Client: How does a small helical binder grip a surface where greasy side chains lie among exposed backbone groups and charges of both signs? That is the problem posed by this site on a COQ10 START domain-containing protein from Caulobacterales.

Target: MQRAVEHRIGVQAPAEVIWEVVSDFEGWTHWNPLYRRAEGVMKVGSTLVLEQHLPGQAPMVIQPVVQDWVPYEQLHWRSNRLGGFVTAIRYLEIEAMGPANATFSNGELFMGMLLRFVSRDERRRLKAAFTQMGEAVRDRAEAVWSERSSNPT

Starting minibinder: SLAEAYQELFDAIFEKLIRQGMSEDELEDLIEAAKEALLARYEERFPDAPTPEEKDEFLEEQIELFLEANGLAREEFAPYWEAIDEARRQ

Computed backbone of the complex, before any changes:
Amino acid sequence: MQRAVEHRIGVQAPAEVIWEVVSDFEGWTHWNPLYRRAEGVMKVGSTLVLEQHLPGQAPMVIQPVVQDWVPYEQLHWRSNRLGGFVTAIRYLEIEAMGPANATFSNGELFMGMLLRFVSRDERRRLKAAFTQMGEAVRDRAEAVWSERSSNPT
Amino acid sequence: SLAEAYQELFDAIFEKLIRQGMSEDELEDLIEAAKEALLARYEERFPDAPTPEEKDEFLEEQIELFLEANGLAREEFAPYWEAIDEARRQ
Repeated sequence: MQRAVEHRIGVQAPAEVIWEVVSDFEGWTHWNPLYRRAEGVMKVGSTLVLEQHLPGQAPMVIQPVVQDWVPYEQLHWRSNRLGGFVTAIRYLEIEAMGPANATFSNGELFMGMLLRFVSRDERRRLKAAFTQMGEAVRDRAEAVWSERSSNPT
Repeated sequence: SLAEAYQELFDAIFEKLIRQGMSEDELEDLIEAAKEALLARYEERFPDAPTPEEKDEFLEEQIELFLEANGLAREEFAPYWEAIDEARRQ
């Protein structure tokens, strides 16, 4: 049994450009409203250090563990909540729809013995945060792609 | 599965609280308070990772505290506790 919160958005840029935006952790401070700082490496089992800014809450530092990644397609990380009685899988996913068109999905999947305690209000706050991040990824990727398309040499 | 058995128990508890007159907003506040209390007790009791048995015992204790705080008894949910016991044996 599991619950999910997800935002999905169309992006007028190639999947590779979207991946460049989301996989460059040091660059997140320039565009990512949800994670104002990010440190770490794209390696299964490594710990990321993220400064998380949820709407209506004080910033906090989280240290999730990279669970899986596939270039141009996905990055997943895992965190434990409520003493490990809830497991959360954060996911960033890209689906190419054409050479300069893709869908970007970002969400969080919850499971565990206290899943029912992942409340409605918490899920609403997360949806707002993931919506802001999805829009920022789209805007950044489209800006990068537009610049490349205007200066092809 | 064990997680599914616990979800059935919590659904039954929350449904009963709502039938007794608790609003959805009051239930949300109660859930948030219970999470805060659970986390505080967890961090105090387990400075190192608990064993699976310690974790199970802790969870059942927190559920019993939650029930007591809301005027409910463990026995009111006997079939759900039985399902949890059955899931744990498998």

Consultant: It has to cover the nonpolar parts while leaving the polar groups with partners. Here the binder's first three helices lie against the target's L82 to F85 and G112 to E122. Every structure and outcome we discuss comes from a prediction model, with no laboratory measurement behind it. Each mutant is compared with the template, the best design so far. Substitutions always refer to the binder.

Client: What does E43A do, in helix 2?

Consultant: The prediction is essentially unchanged. Neither glutamate nor alanine makes steady contact with the target, so the starting design remains the template.

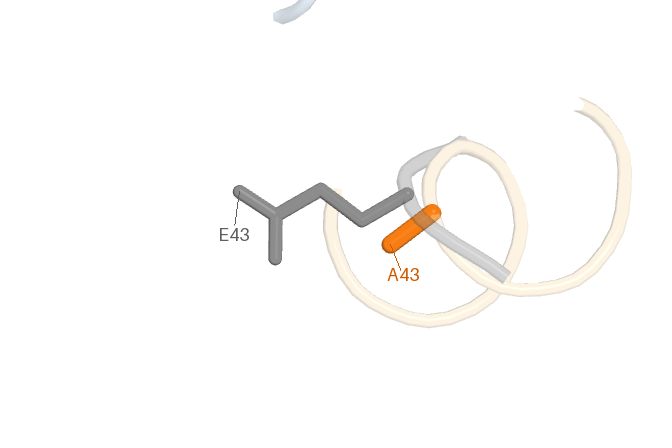
E43A, with no target residue near enough to draw; close-ups show old side chains in gray, new ones in orange and target residues in blue. Dashes in these pictures mark polar contacts in a single prediction; the text counts only contacts that most of the models share.

Client: And E28K, in the same helix?

Consultant: A large predicted loss. The glutamate hydrogen-bonds to the target's S119 and to the backbone of R120 and D121, while the lysine mutant has no reliable docking. Lysine might seem suited to the acidic D121, but it cannot accept those hydrogen bonds and probably repels R120.

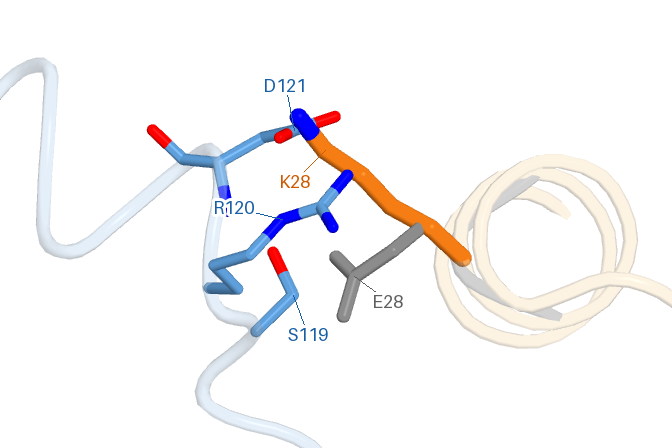
E28K, laid onto the template's pose, with target S119, R120 and D121.

Client: What about F10Y, in helix 1?

Consultant: That brings a large predicted loss. Phenylalanine rests against target L114, R116 and F117. Tyrosine keeps these contacts and adds packing and a backbone hydrogen bond with target M113, while binder K55 loses its bond to the target's G83 backbone. Accommodating the hydroxyl may shift the binder, so an extra hydrogen bond need not help.

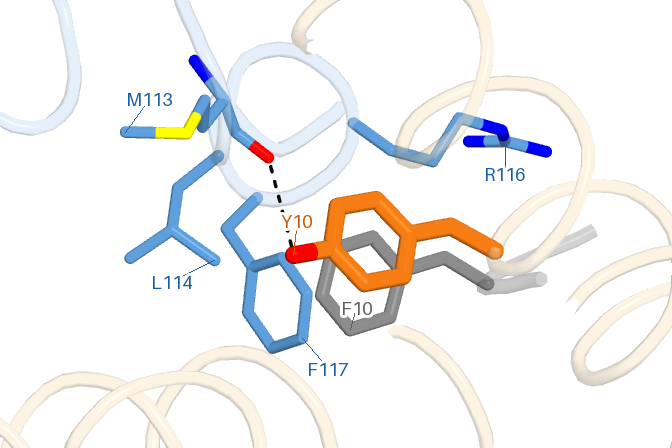
F10Y with target M113, L114, R116 and F117.

Client: Suppose L2K, L38I and K55I are combined?

Consultant: The predicted loss is large, and the binder finds no convincing placement. In the template, L2 touches target M113, L38 meets target L82 and L114, and K55 bonds to the target's G83 backbone. The mutant puts a charge beside methionine, reshapes a nonpolar contact and removes a hydrogen-bond donor; any of these could be responsible.

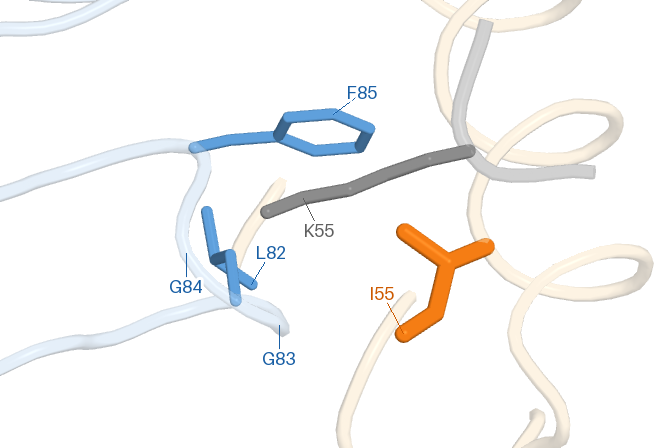
K55I with target L82, G83, G84 and F85.

Client: How do F10L, L27I and E28M fare?

Consultant: They give a large predicted loss, with the binding arrangement left uncertain. Binder L27 has no steady target contact, so suspicion falls on the others. Leucine offers less surface to target L114 and F117, and methionine cannot reproduce the glutamate's hydrogen bonds around target S119. Their effects cannot be separated.

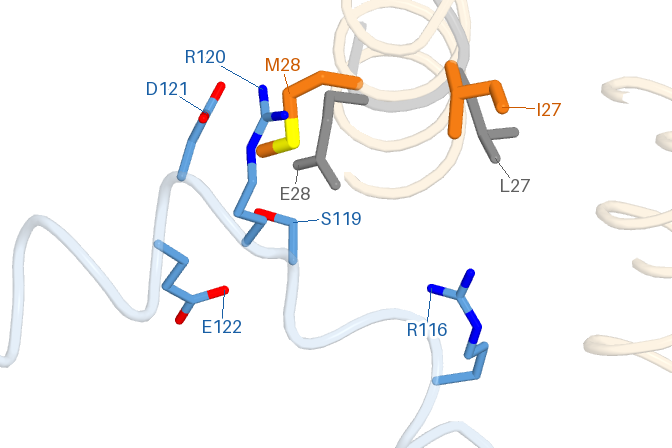
E28M and L27I, laid onto the template's pose, with target R116 and S119 to E122.

Client: And D25G, E32D and F58Y together?

Consultant: A large predicted loss again. Glycine gives up the salt bridge to target R120, the shorter D32 only grazes target S119, and Y58 hardly reaches target F85. Binder E24 also loses its bridge to R120, and binder E28 its hydrogen bonds to S119 and R120. The polar network seems to unravel, though no single substitution can be blamed.

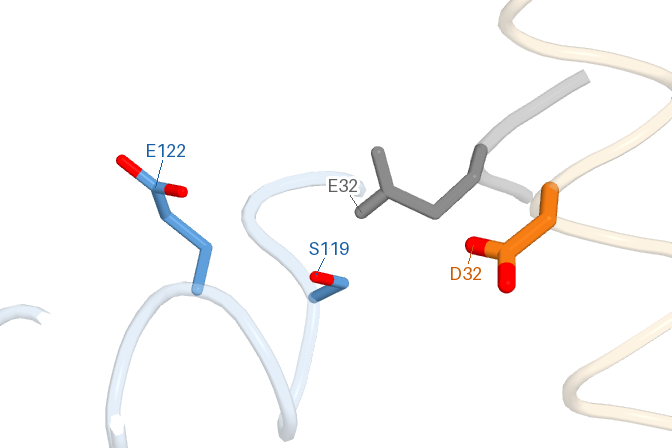
E32D with target S119 and E122.

Client: What happens with F10I, F14V and E24Y?

Consultant: The result is a large predicted loss, without a dependable pose. Both binder phenylalanines lie against target F117, and E24 pairs with target R120. Smaller, branched side chains plausibly leave F117 poorly covered, while tyrosine has no charge to offer the arginine.

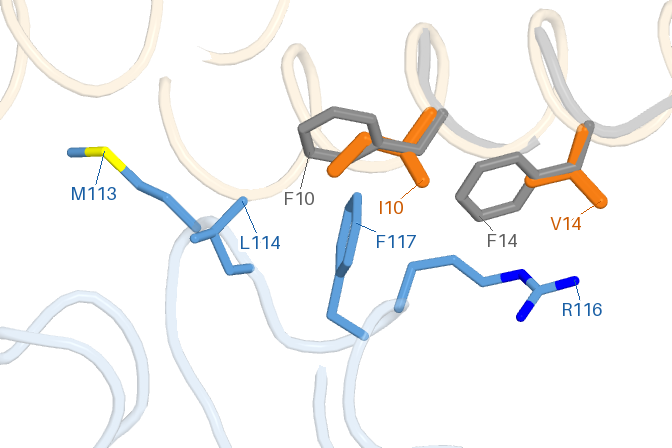
F10I and F14V, laid onto the template's pose, with target M113, L114, R116 and F117.

Client: Take Q7R, F10Y and D56E.

Consultant: Here the predicted loss is large and the docking unresolved. Binder Q7 hydrogen-bonds to the target backbone at G112, M113 and R116, a role that may suit a neutral amide better than a long cation. Binder D56 has no steady contact. Since F10Y is costly alone, this says little about arginine itself.

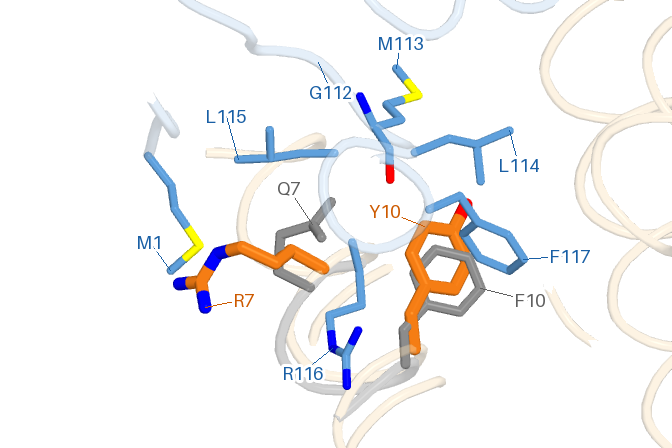
Q7R and F10Y, laid onto the template's pose, with target M1 and G112 to F117.

Client: What about E8N, E28D and L38F?

Consultant: A predicted gain, and this mutant becomes the template. Binder F38 keeps the leucine's contacts with target L82 and L114 and also reaches F85, perhaps filling that nonpolar space better. Binder D28 trades the glutamate's hydrogen bonds for a salt bridge with target R120, while position 8 stays off the interface. The gain belongs to the set, and comes despite binder Q7 losing its bonds to target M113 and R116.

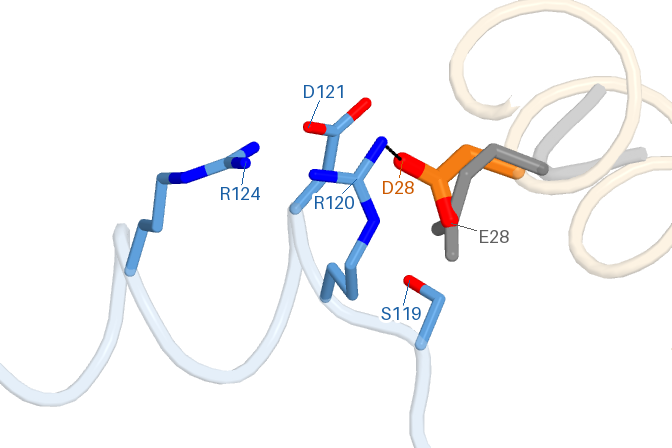
E28D with target S119, R120, D121 and R124.

Client: On that template, what does Y42L do in helix 2?

Consultant: It produces a large predicted loss. Tyrosine sits against target G83; leucine does too, and also touches target F85. The local contacts therefore don't explain it. Farther away, binder A3, Q7 and D11 each give up a contact, suggesting that helix 1 sits differently.

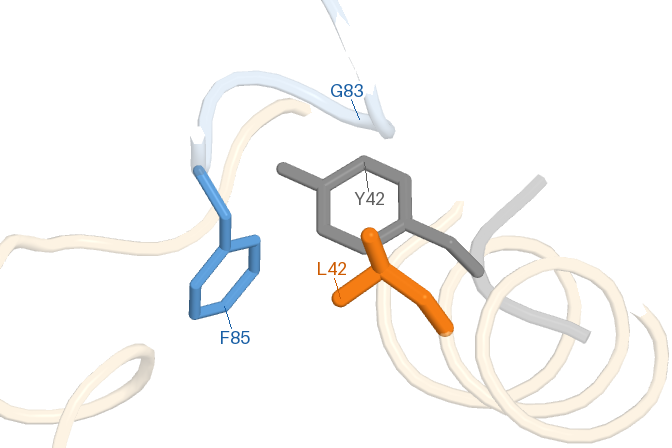
Y42L with target G83 and F85.

Client: And Q7N, F14L and Y42T?

Consultant: That combination is a predicted loss, though a less severe one. Binder N7 adds hydrogen bonds to the target backbone at L114 and L115, and T42 still touches target G83. However, L14 no longer reaches target F117, and binder D25 loses its salt bridge to target R120. Those missing contacts may outweigh the new ones.

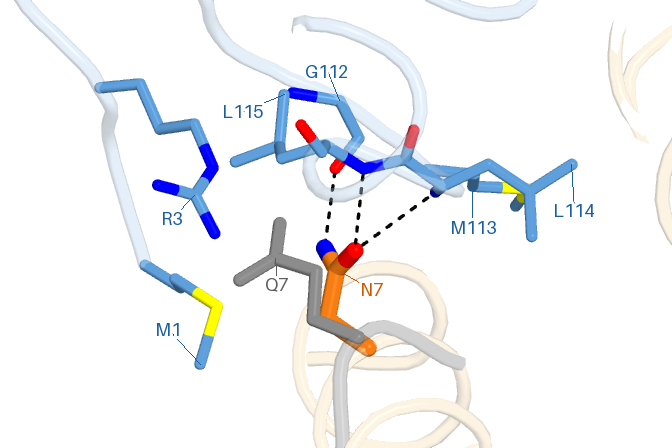
Q7N with target M1, R3 and G112 to L115.

Client: How about D28E, I31Q and K55G?

Consultant: The outcome is a large predicted loss, with no trustworthy placement. The starting design docks with E28, so the other substitutions are likelier causes. Glutamine puts a polar group where isoleucine meets target F117, and glycine strips away the side chain that contacts target G83 and F85.

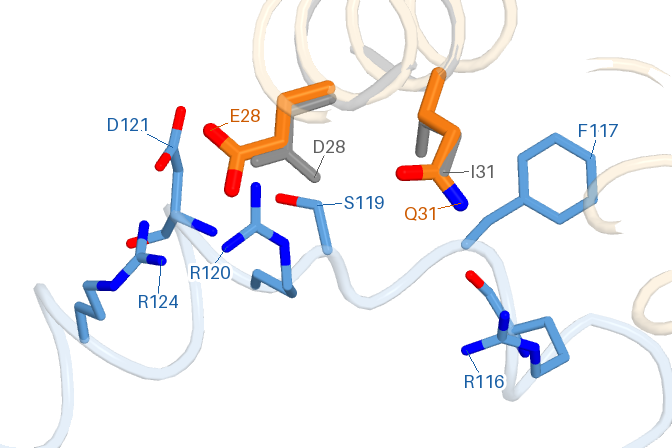
D28E and I31Q, laid onto the template's pose, with target R116, F117, S119, R120, D121 and R124.

Client: What if I31W is made alone?

Consultant: Expect a large predicted loss. Like isoleucine, tryptophan touches target F117, and it adds packing and a backbone hydrogen bond with target R116. But binder F10 and F14 both lose contact with F117. The bulky ring appears to make its own contacts at its neighbours' expense.

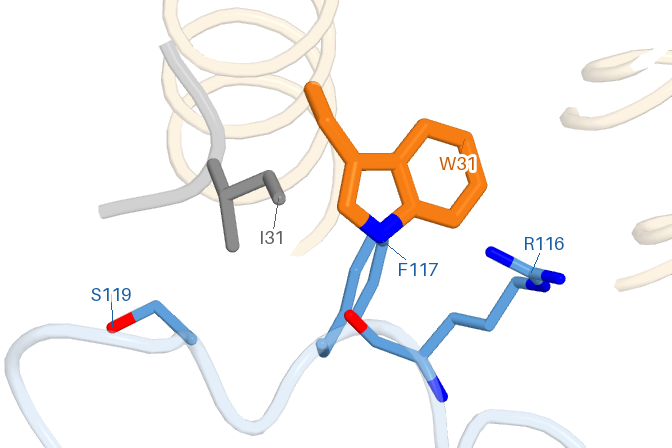
I31W with target R116, F117 and S119.

Client: And K35N, one turn along helix 2?

Consultant: This is a predicted gain, and the template now carries it. Asparagine keeps the lysine's contact with target L82 and its hydrogen bond to the target's F117 backbone, but gives up packing against F117 and the salt bridge to target E122. Binder D28 swaps its salt bridge with target R120 for a backbone hydrogen bond, and binder E32 settles against target S119. A compact amide may make the F117 bond without the cost of confining a flexible, charged chain.

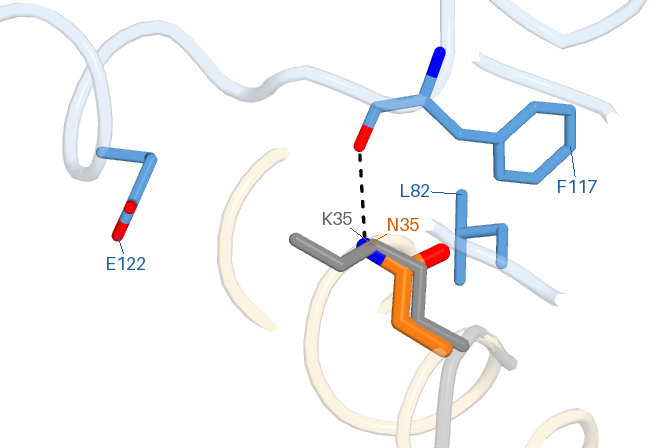
K35N with target L82, F117 and E122.

Client: What does Y42S do?

Consultant: It causes a large predicted loss, and the docking becomes uncertain. The tyrosine's listed partner is just target G83, yet neither serine nor leucine replaces it well. A broad ring may suit the exposed backbone of a glycine, or it may support the binder's own fold.

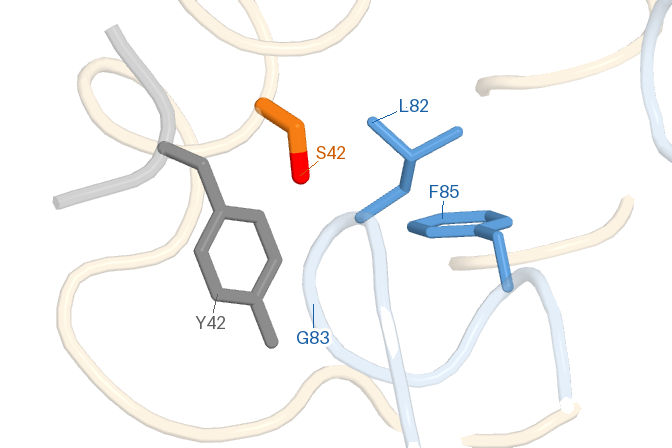
Y42S with target L82, G83 and F85.

Client: And F14L, I31K and L39F together?

Consultant: They amount to a large predicted loss, with no settled pose. Binder F14 and I31 both cover target F117, and L39 touches target L82. Shrinking the first, charging the second and enlarging the third could each spoil the fit. Lysine would also bring positive charge near target R116.

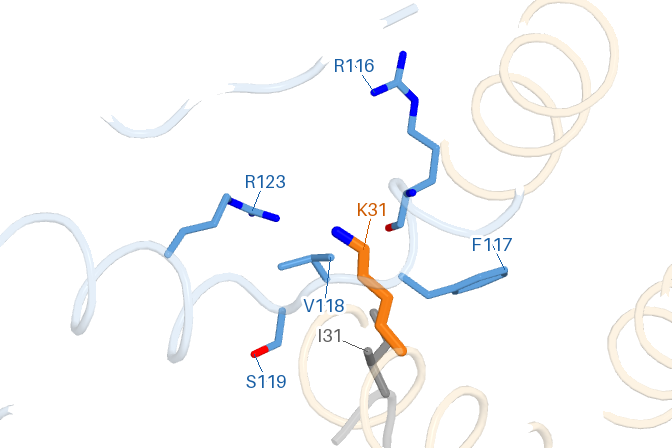
I31K with target R116, F117, V118, S119 and R123.

Client: What about Y6W, in helix 1?

Consultant: A large predicted loss. Either ring lies against target M113, and binder Q7 even regains hydrogen bonds to the target backbone at M113 and R116. The contacts offer no explanation for this result.

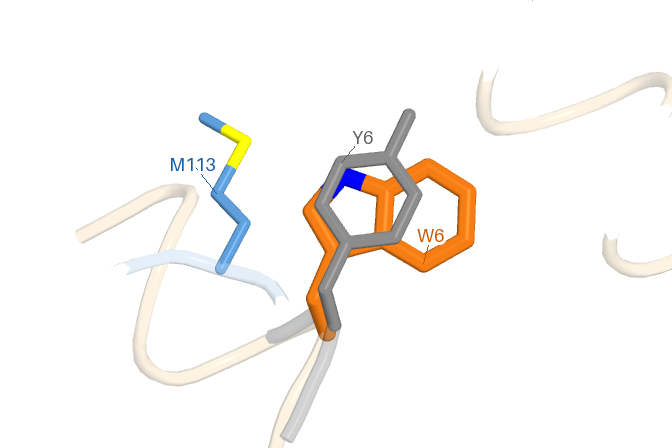
Y6W with target M113.

Client: Which design comes out best overall?

Consultant: The one carrying E8N, E28D, K35N and L38F. It is a predicted gain over the start, with a confidently modelled interface.

Final design: SLAEAYQNLFDAIFEKLIRQGMSEDELDDLIEAANEAFLARYEERFPDAPTPEEKDEFLEEQIELFLEANGLAREEFAPYWEAIDEARRQ

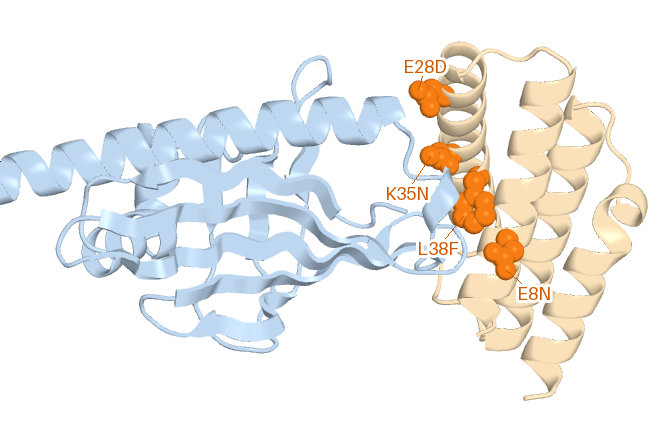
The whole final complex, with the target pale blue, the binder pale orange and side chains that differ from the start as orange spheres.

Client: So what does this target want from a binder?

Consultant: The predictions favor a closely fitted nonpolar core. Binder F10, F14 and I31 share target F117, while F38, L39 and L59 cover the patch formed by target L82, F85 and L114. Tyrosine is preferred at binder position 6, against target M113, and at 42, against target G83.

Around that core, they favor side chains that bond to exposed target backbone: binder Q7 to G112, N35 to F117 and K55 to G83. Only at 35 is the preference isolated, with asparagine ahead of lysine. Acidic residues line the charged edge, with binder D11 meeting target R116, E24 and D28 meeting target R120, and E32 meeting target S119 and R125.

They argue against lysine at binder position 28, a hydroxyl on the ring at 10, tryptophan at 6 or 31, and leucine or serine at 42. Above all, avoid judging a substitution by its new contacts alone: against this target, a side chain can add contacts and still give a predicted loss.